Designing a nanobody against the YjeF N-terminal domain of Nnr

The surface this nanobody covers is made of two helices and the loops beside them, on the YjeF N-terminal domain of the bifunctional NAD(P)H-hydrate repair enzyme Nnr from Methanospirillum hungatei JF-1.

Target sequence: MRRIDQNAQALGISGLELMESAGTGLAMAARQYQPGKILILCGSGNNGGDGMVAARHLAGEADITVFWYDSGRQTDSTRTQLQRLLSCSVTSIPFRSRDDLIEHTRIFQDTDLIIDALLGTGGTGSVREPVRTCIEFANNAKAPILSADLPSPGIIPDRICAFHRAKTEGAHIYGIGIPLLAEI

Starting nanobody (VHH): QGQLVESGGGLVQPGGSLRLSCADAGSTFSSYLMAWYRQAPGKERELVARIKHSGRAEYADFVKGRFTISRDNAKSTLYLQMNSLKPEDTAMYYCARWVFSEDSLEVYWGQGTRVTVSA

Structure prediction before any mutation:
Amino acid sequence: MRRIDQNAQALGISGLELMESAGTGLAMAARQYQPGKILILCGSGNNGGDGMVAARHLAGEADITVFWYDSGRQTDSTRTQLQRLLSCSVTSIPFRSRDDLIEHTRIFQDTDLIIDALLGTGGTGSVREPVRTCIEFANNAKAPILSADLPSPGIIPDRICAFHRAKTEGAHIYGIGIPLLAEI
Amino acid sequence: QGQLVESGGGLVQPGGSLRLSCADAGSTFSSYLMAWYRQAPGKERELVARIKHSGRAEYADFVKGRFTISRDNAKSTLYLQMNSLKPEDTAMYYCARWVFSEDSLEVYWGQGTRVTVSA
């Protein structure tokens, strides 16, 4: 993934364009569940931005809640996507602490699909609070979990939408610049 | 909230098998994540395996390939099939479930069932 991102930037493809492609693929994967309500869990990094793009594409098709980690250190691309959500029919709820998560347990119970966009390739060993509690809440929901790119550490995914072919064994790869020849 | 009741423990020789069961005696099987934990004498309680409502499961590294967690949501019952048992598997085995309340995620423990693997 890092080499592909570096090559795209060398060709003048912006991080926002890559994020748009990733979020479009994630939205396509989510549609296969035909969900009425979707909870999208967004971290502060670019994986969270991918989730926010998916939210924008799914707005109007489902009841979308974006539950996003307000670390104060969002990447520029992710901050842009968060701003774009303000003009969409999407419920946007920040969380900064475990207390914020505890006050919103109902949104985990009342959803048809959870999209895990919390931590991508930047995740390391142990996950810190409040993201750790968010992950545990997701695993305790009845809804299936669709992970963006790679499952966040501690998530038990039902499906993975990888943004690059063969990145994760068993992953479903959804349409991000992948040639249609794989279908023939 | 229901009471968790484990069964199926006992004395077994190394290489043997046991099947643990955990029945939820409550009227609602509202927990969507369930787990088996174990505690050997003088040690901390440790995760053995977790299983979601969907049946997707995760295992601790030390049990990979030997144990299988499963659940029957219709019977409100959790299982742990333990094969190729080793003396280090000797422990009290506990069933756990998590339940969303209005403002928290609460864990409930069973009383445990003893497994002894003796040479």
């Amino acid at each position: 993934m890092r080499r592909i991102d570096q090559n795209a930037q060398a060709l003048g493809i912006s991080g926002l364009e890559l994020m748009e492609s990733a979020g479009t693929g994630l939205a396509m994967a989510a549609r296969q569940y035909q969900p009425g309500k979707i909870l999208i869990l967004c971290g502060s990094g670019n994986n969270g931005g991918d989730g926010m793009v998916a939210a924008r594409h799914l707005a109007g098709e489902a009841d979308i809640t974006v539950f996003w980690y307000d670390s104060g250190r969002q990447t520029d691309s992710t901050r842009t996507q968060l701003q774009r959500l303000l003009s969409c029919s999407v419920t946007s709820i920040p969380f900064r602490s475990r207390d914020d998560l505890i006050e919103h347990t109902r949104i985990f119970q009342d959803t048809d699909l959870i999209i895990d966009a919390l931590l991508g390739t930047g995740g390391t060993g142990s996950v810190r609070e409040p993201v750790r509690t968010c992950i545990e809440f997701a695993n305790n929901a009845k809804a299936p979990i669709l992970s963006a790119d790679l499952p966040s550490p501690g998530i038990i995914p039902d499906r993975i939408c990888a943004f690059h072919r063969a990145k994760t064994e068993g992953a479903h790869i959804y349409g991000i610049g992948i040639p249609l020849l794989a279908e023939i | 909230q229901g009471q968790l009741v484990e069964s199926g423990g006992g004395l077994v020789q190394p290489g043997g098998s046991l099947r643990l069961s955990c029945a939820d005696a409550g009227s609602t099987f509202s927990s969507y994540l369930m787990a088996w934990y174990r505690q050997a004498p003088g040690k901390e309680r440790e995760l053995v395996a977790r299983i979601k409502h969907s049946g997707r499961a995760e295992y601790a590294d030390f049990v990979k390939g030997r144990f299988t967690i499963s659940r029957d949501n219709a019977k409100s019952t959790l299982y742990l099939q333990m094969n190729s048992l080793k003396p280090e598997d000797t422990a009290m085995y506990y069933c756990a479930r998590w339940v969303f309340s209005e403002d928290s995620l609460e864990v409930y423990w069973g009383q445990g069932t003893r497994v002894t693997v003796s040479a």

All structures and binding outcomes here are computed by a model, not measured. Numbering runs sequentially along each chain, without an antibody scheme, and residues belong to the binder unless marked as the target's. Each step modifies the current lead, initially the starting nanobody, and its changes carry forward only if it becomes the lead.

Step 1. V107T changes a CDR3 valine with no lasting target contact. Predicted binding is about the same. Threonine also stays clear of the target, which probably explains the indifference.

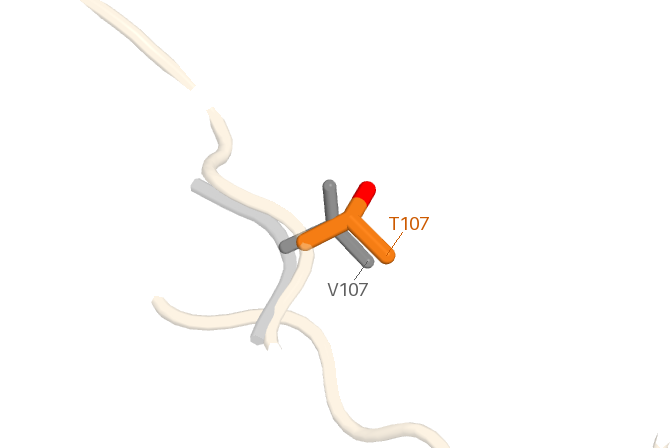
V107T, with no target residue near enough to draw; close-ups show old side chains in gray, new ones in orange and target residues in blue. Throughout, dashed lines are the polar contacts of just the one model drawn; the text follows the consensus of the predictions, so the two can differ.

Step 2. L33I, R50F and K52Y come together. L33 in CDR1 rests on target N140, while R50 and K52 in CDR2 form salt bridges with target E136 and D158, respectively, and hydrogen-bond to the target backbone. The variant is far less likely to bind, by the model. No reliable pose emerges, plausibly because aromatic rings cannot reproduce those charged interactions.

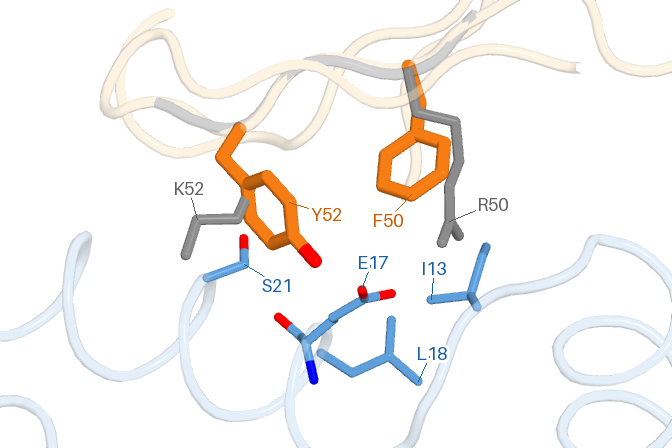
K52Y and R50F near target I13, E17, L18 and S21, with the old binder overlaid on the new pose.

Step 3. Y32L, L33V and R50Y replace two CDR1 residues lying against target N140 and the arginine paired with target E136. They are predicted to destabilize the complex severely. The binder's placement becomes uncertain; losing R50 is a suspect shared with step 2, though neither step isolates it.

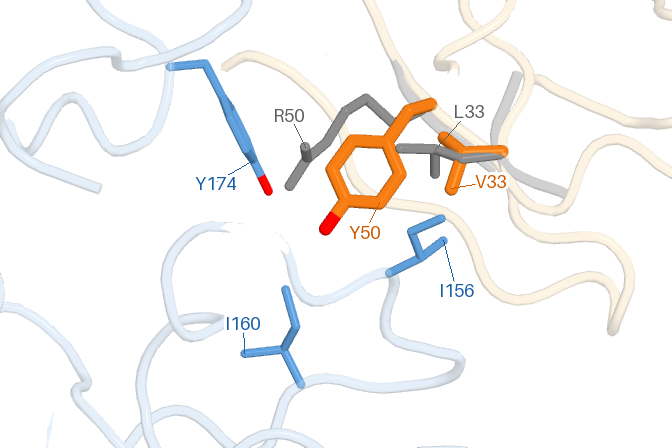
R50Y and L33V near target I156, I160 and Y174, with the old binder overlaid on the new pose.

Step 4. E58T shortens a CDR2 residue that leans on target I156. The model finds binding about equally likely. Threonine keeps that contact, so the negative charge seems unnecessary. R50 loses its salt bridge to target E136 without evident net cost.

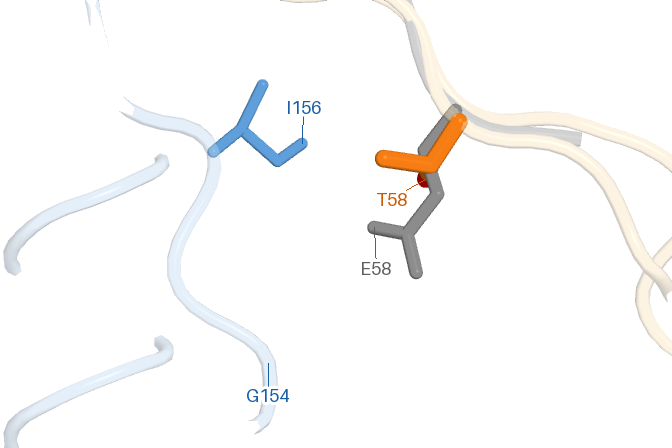
E58T beside target G154 and I156.

Step 5. R56Y, W98D and S104Q alter an arginine bonded to the backbone of target D158, a tryptophan against target N140 and a serine grazing target I102 and T105. Binding becomes much less likely, by the model. Without a trustworthy pose, contacts cannot say which change is responsible.

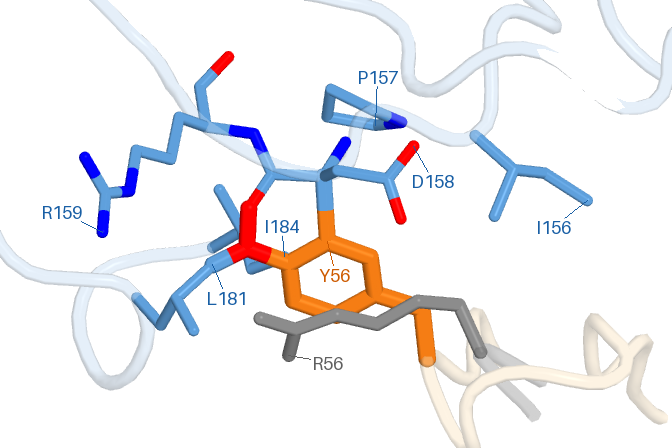
R56Y among target I156, P157, D158 and I184.

Step 6. K52T, F100S and D103F are combined. K52 pairs with target D158, F100 in CDR3 covers target T105, Q109, F137 and N140, and D103 brushes target I102 and T105. The prediction is a strongly destabilized complex. No dependable arrangement is found, perhaps because a salt bridge and a broad hydrophobic contact go at once.

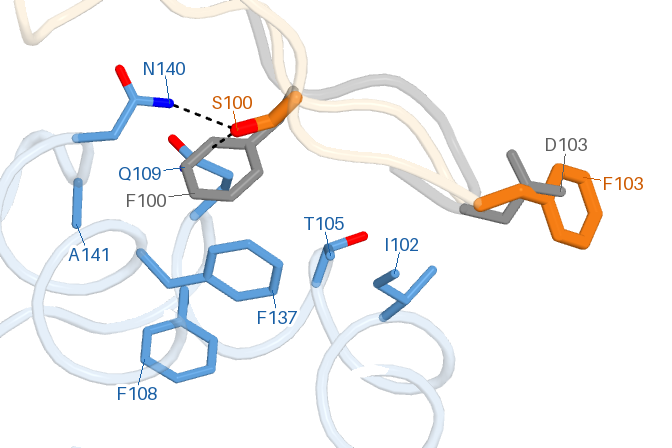
F100S and D103F with target I102, T105, F137 and N140.

Step 7. R56K, F100I and E102P affect the arginine on target D158, the phenylalanine spanning both target helices and a glutamate whose backbone bonds to target T105. Predicted stability hardly moves. K56 still meets target D158, I100 retains target T105, F137 and N140, and P102 makes only glancing contact. Preserving charge at 56 and hydrophobicity at 100 may suffice, helped by new CDR1 bonds to target N140.

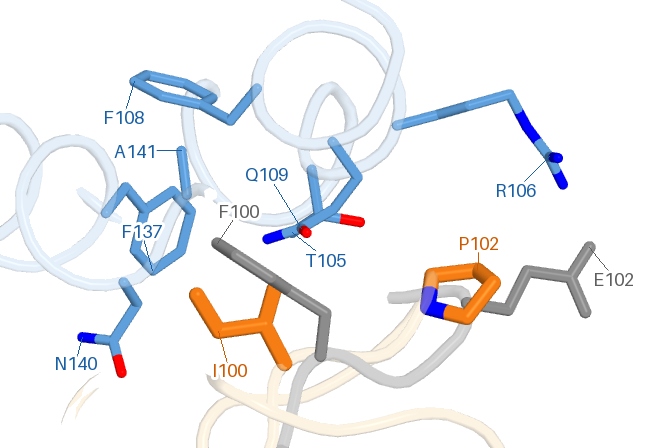
F100I and E102P with target T105, R106, F137 and N140.

Step 8. Y32S, E58A and W98R replace a tyrosine on target N140 and K142, a glutamate on target I156 and a tryptophan on target N140. By the model, this design is far less likely to bind. Its pose is unresolved. As in step 5, a charge replaces W98, which might disturb CDR3, but the other changes could also contribute.

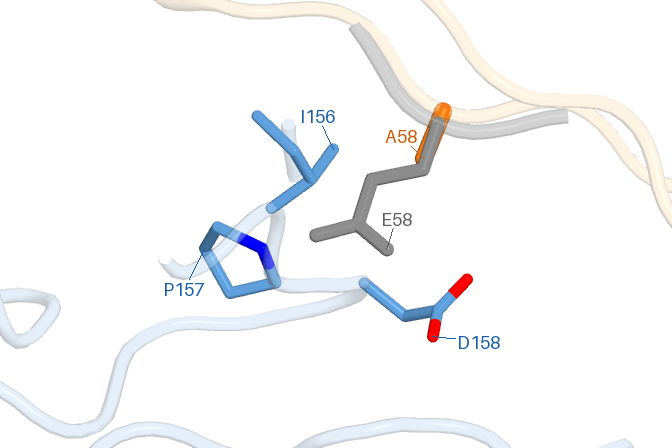
E58A near target I156, P157 and D158, with the old binder overlaid on the new pose.

Step 9. L33Y, R50V and R56F exchange the leucine on target N140 and the arginines bonded to the backbone at target G154 and D158. A large destabilization is predicted. The model cannot place the binder with confidence; hydrophobic side chains probably make poor partners for exposed backbone carbonyls.

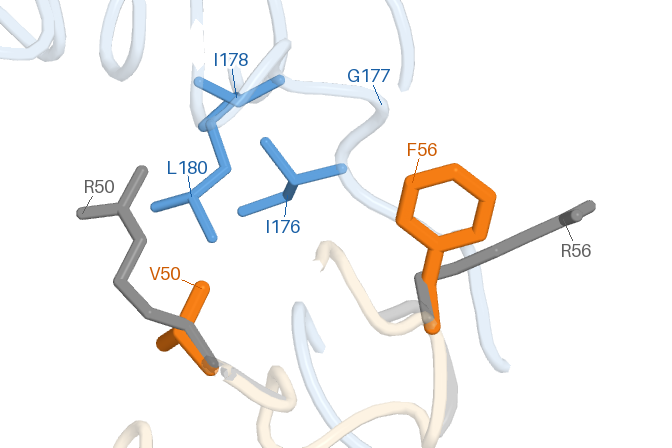
R56F and R50V near target I176, G177, I178 and L180, with the old binder overlaid on the new pose.

Step 10. R50K alone swaps the arginine that reaches target E136 and the backbone of target G154. The result is less likely to bind, by the model. Lysine makes neither interaction and lies against target I156. Since step 4 loses the salt bridge harmlessly, the backbone bond from arginine's longer, forked side chain may matter more than charge.

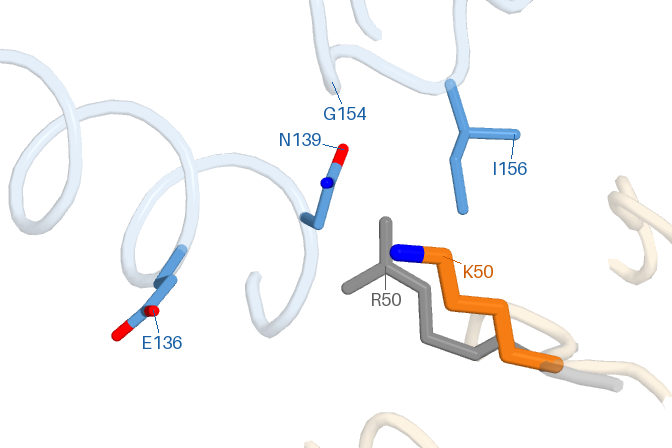
R50K with target E136, N139, G154 and I156.

Step 11. S104G removes the side chain of a CDR3 serine that skims target I102 and T105. This is predicted to stabilize the complex greatly, and it becomes the current lead. G104 additionally brushes target F137, and the L33 backbone gains a hydrogen bond to target N140, while W98 eases off that residue. Glycine's small size and backbone freedom may let the loop settle better; its own light contacts hardly explain the gain.

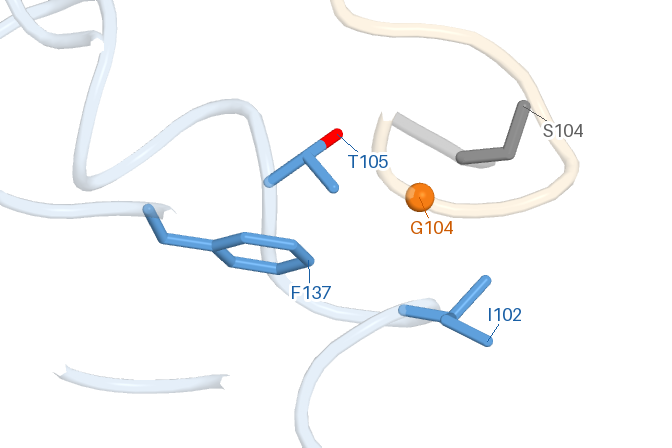
S104G beside target I102, T105 and F137.

Step 12. H53Y, W98L and F100I change a histidine on target K142, a tryptophan now just grazing target N140 and the phenylalanine, whose patch now includes target F108. Modelled binding stays level with the lead. Y53 keeps its contact, I100 holds only target F137 and N140, and the L98 and Y32 backbones bond to target N140. Those bonds may offset the lost packing.

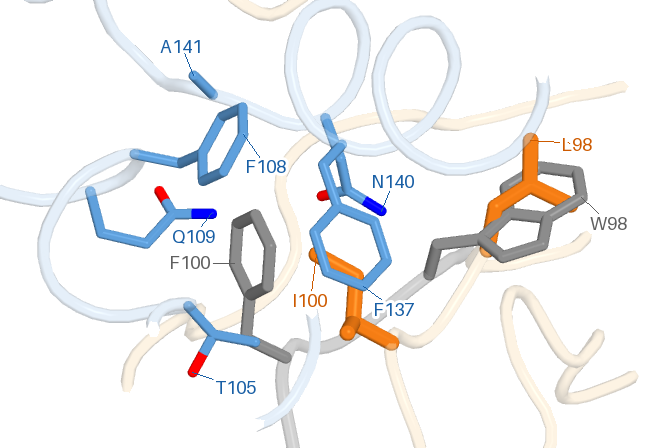
F100I and W98L with target T105, F108, F137 and N140.

Step 13. V107D puts an acid in place of the valine that makes no persistent target contact. The design is slightly more likely to bind, by the model, so V107D joins S104G in the current lead. Aspartate finds no steady partner either, and the contacts leave this gain unexplained.

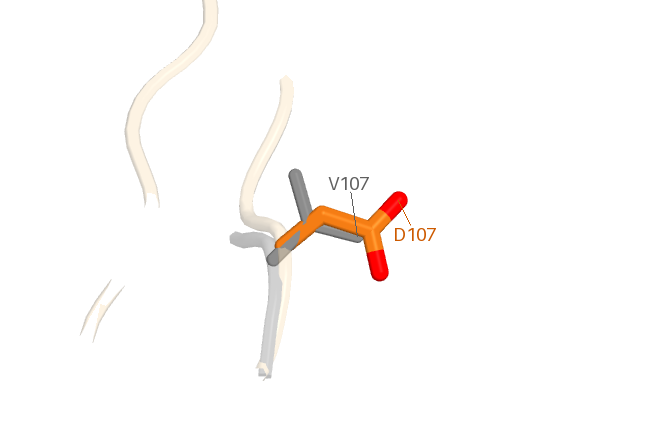
V107D, with no target residue close enough to show.

Step 14. H53Y by itself replaces the histidine lying against target K142. The complex is predicted to be about as stable as before. Tyrosine makes the same contact, suggesting that either ring can sit along the lysine.

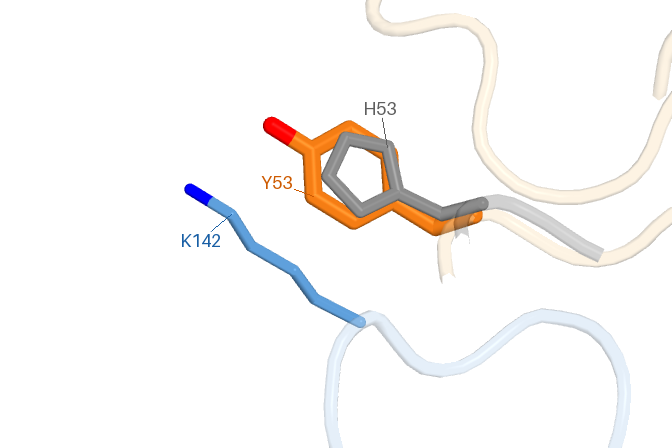
H53Y beside target K142.

Step 15. F100T replaces the ring covering target T105, F108, Q109, F137 and N140. The model predicts that this destabilizes the complex. Threonine touches target T105 and hydrogen-bonds to target N140 but loses the rest. Isoleucine keeps target F137 in steps 7 and 12, so enough hydrophobic bulk to reach that ring appears important.

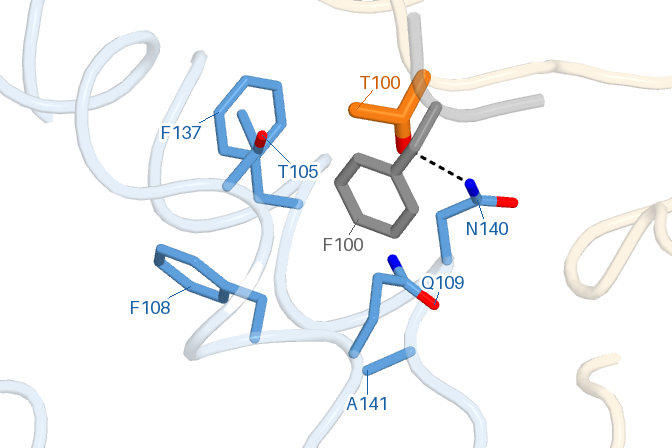
F100T with target T105, F108, Q109, F137 and N140.

Step 16. Y32H, S101D and G104S alter a tyrosine on target N140, A141 and K142, a serine brushing target T105 and the glycine near target I102, T105 and F137. Binding is much less likely, by the model. H32 bonds to target Q109 and N140, D101 has no steady partner, S104 grazes only target T105, and L33 loses its backbone bond to target N140. Undoing step 11 is the likeliest cause, though it is not isolated here.

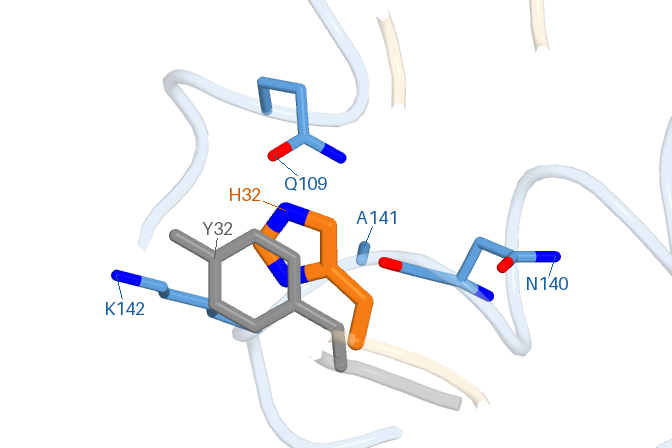
Y32H with target Q109, N140, A141 and K142.

Step 17. Y32S, H53Y and E102P change that same tyrosine, the histidine on target K142 and a glutamate now lightly touching target I102. Together they are predicted to stabilize the complex slightly, and all three enter the current lead. S32 bonds to the backbone of target N140, Y53 and P102 keep their predecessors' contacts, and K52 adds target N139. The new bond or a stiffer CDR3 could help, but credit cannot be assigned.

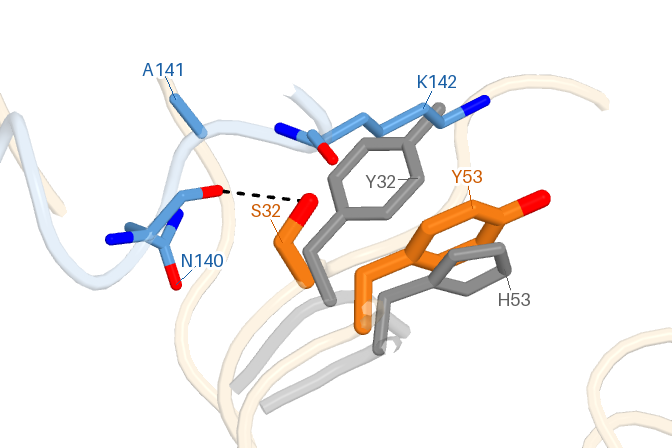
Y32S and H53Y with target N140, A141 and K142.

Step 18. S32L, R50K and L105H replace the serine bonded to target N140, the arginine on target E136, G154 and I156, and a leucine against target E136, F137 and N140. The model rates this variant far less likely to bind. L32 loses the hydrogen bond, K50 keeps only target I156, and H105 makes just faint contact. R50K probably contributes, given step 10, and the other losses may compound it.

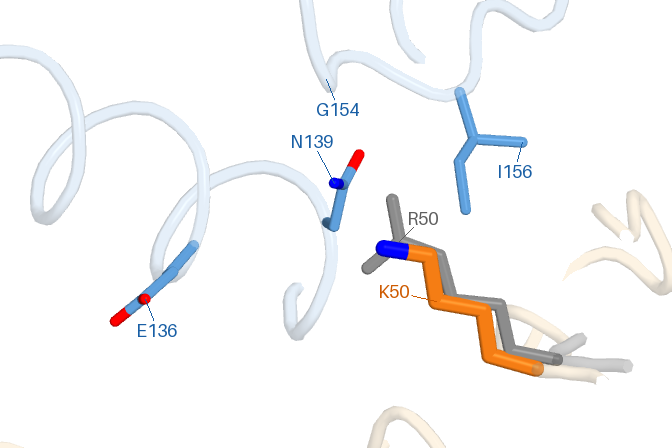
R50K among target E136, N139, G154 and I156.

Step 19. R56K alone changes the arginine that rests on target D158 and bonds to its backbone. Predicted binding is essentially unchanged, so the lead stands. Lysine keeps the packing without the bond, and R50 again loses its salt bridge to target E136, suggesting that neither interaction is decisive.

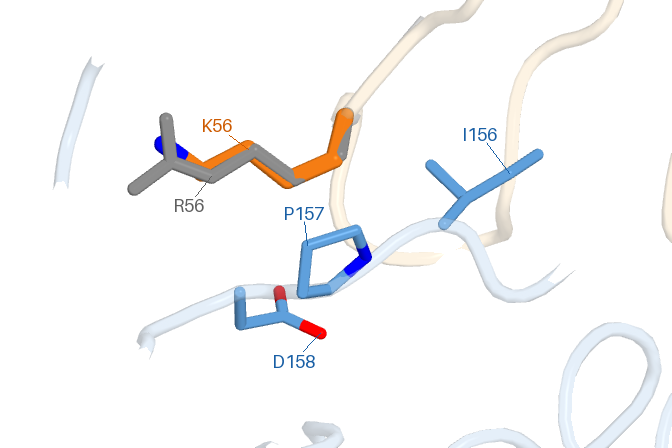
R56K beside target I156, P157 and D158.

The best design overall comes from step 17. It carries Y32S, H53Y, E102P, S104G and V107D, has a confidently modelled interface and is far more likely to bind than the start, by the model.

Final sequence: QGQLVESGGGLVQPGGSLRLSCADAGSTFSSSLMAWYRQAPGKERELVARIKYSGRAEYADFVKGRFTISRDNAKSTLYLQMNSLKPEDTAMYYCARWVFSPDGLEDYWGQGTRVTVSA

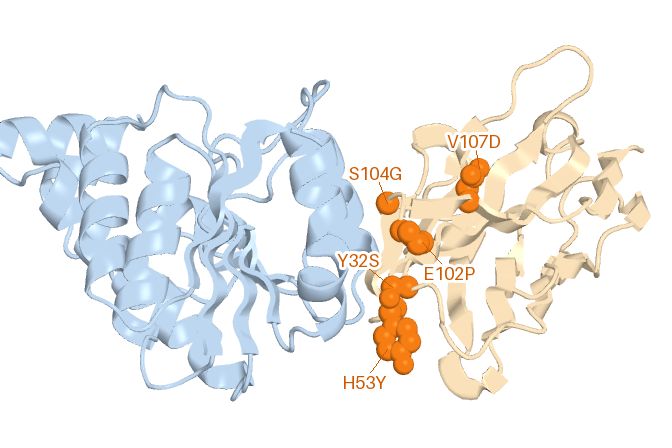
The whole final complex, with the target pale blue, the binder pale orange and side chains that differ from the start as orange spheres.

The predictions favor a binder that brings hydrophobic side chains to the target's helices and polar partners to the neighbouring loop. On the helices, F100 and L105 cover target F137, while S32 and the backbones of L33 and W98 hydrogen-bond to target N140. Position 100 does best with hydrophobic bulk: isoleucine passes alongside other changes, whereas threonine falls short. Glycine at 104 gives the clearest predicted gain, and aspartate at 107 a small one.

Along the target loop from G154 to D158, the predictions favor arginine at 50, where even lysine is worse. K52 and S54 engage target D158 and look worth keeping, although K52 is replaced only in combinations and S54 never. There is more freedom at 53 (histidine or tyrosine), 56 (arginine or lysine) and 58 (glutamate or threonine). By the model, the things to avoid are a small polar residue at 100, giving up glycine at 104 and, on the weaker evidence of combined changes, a charge at 98 or aromatic and hydrophobic replacements for the basic residues of CDR2.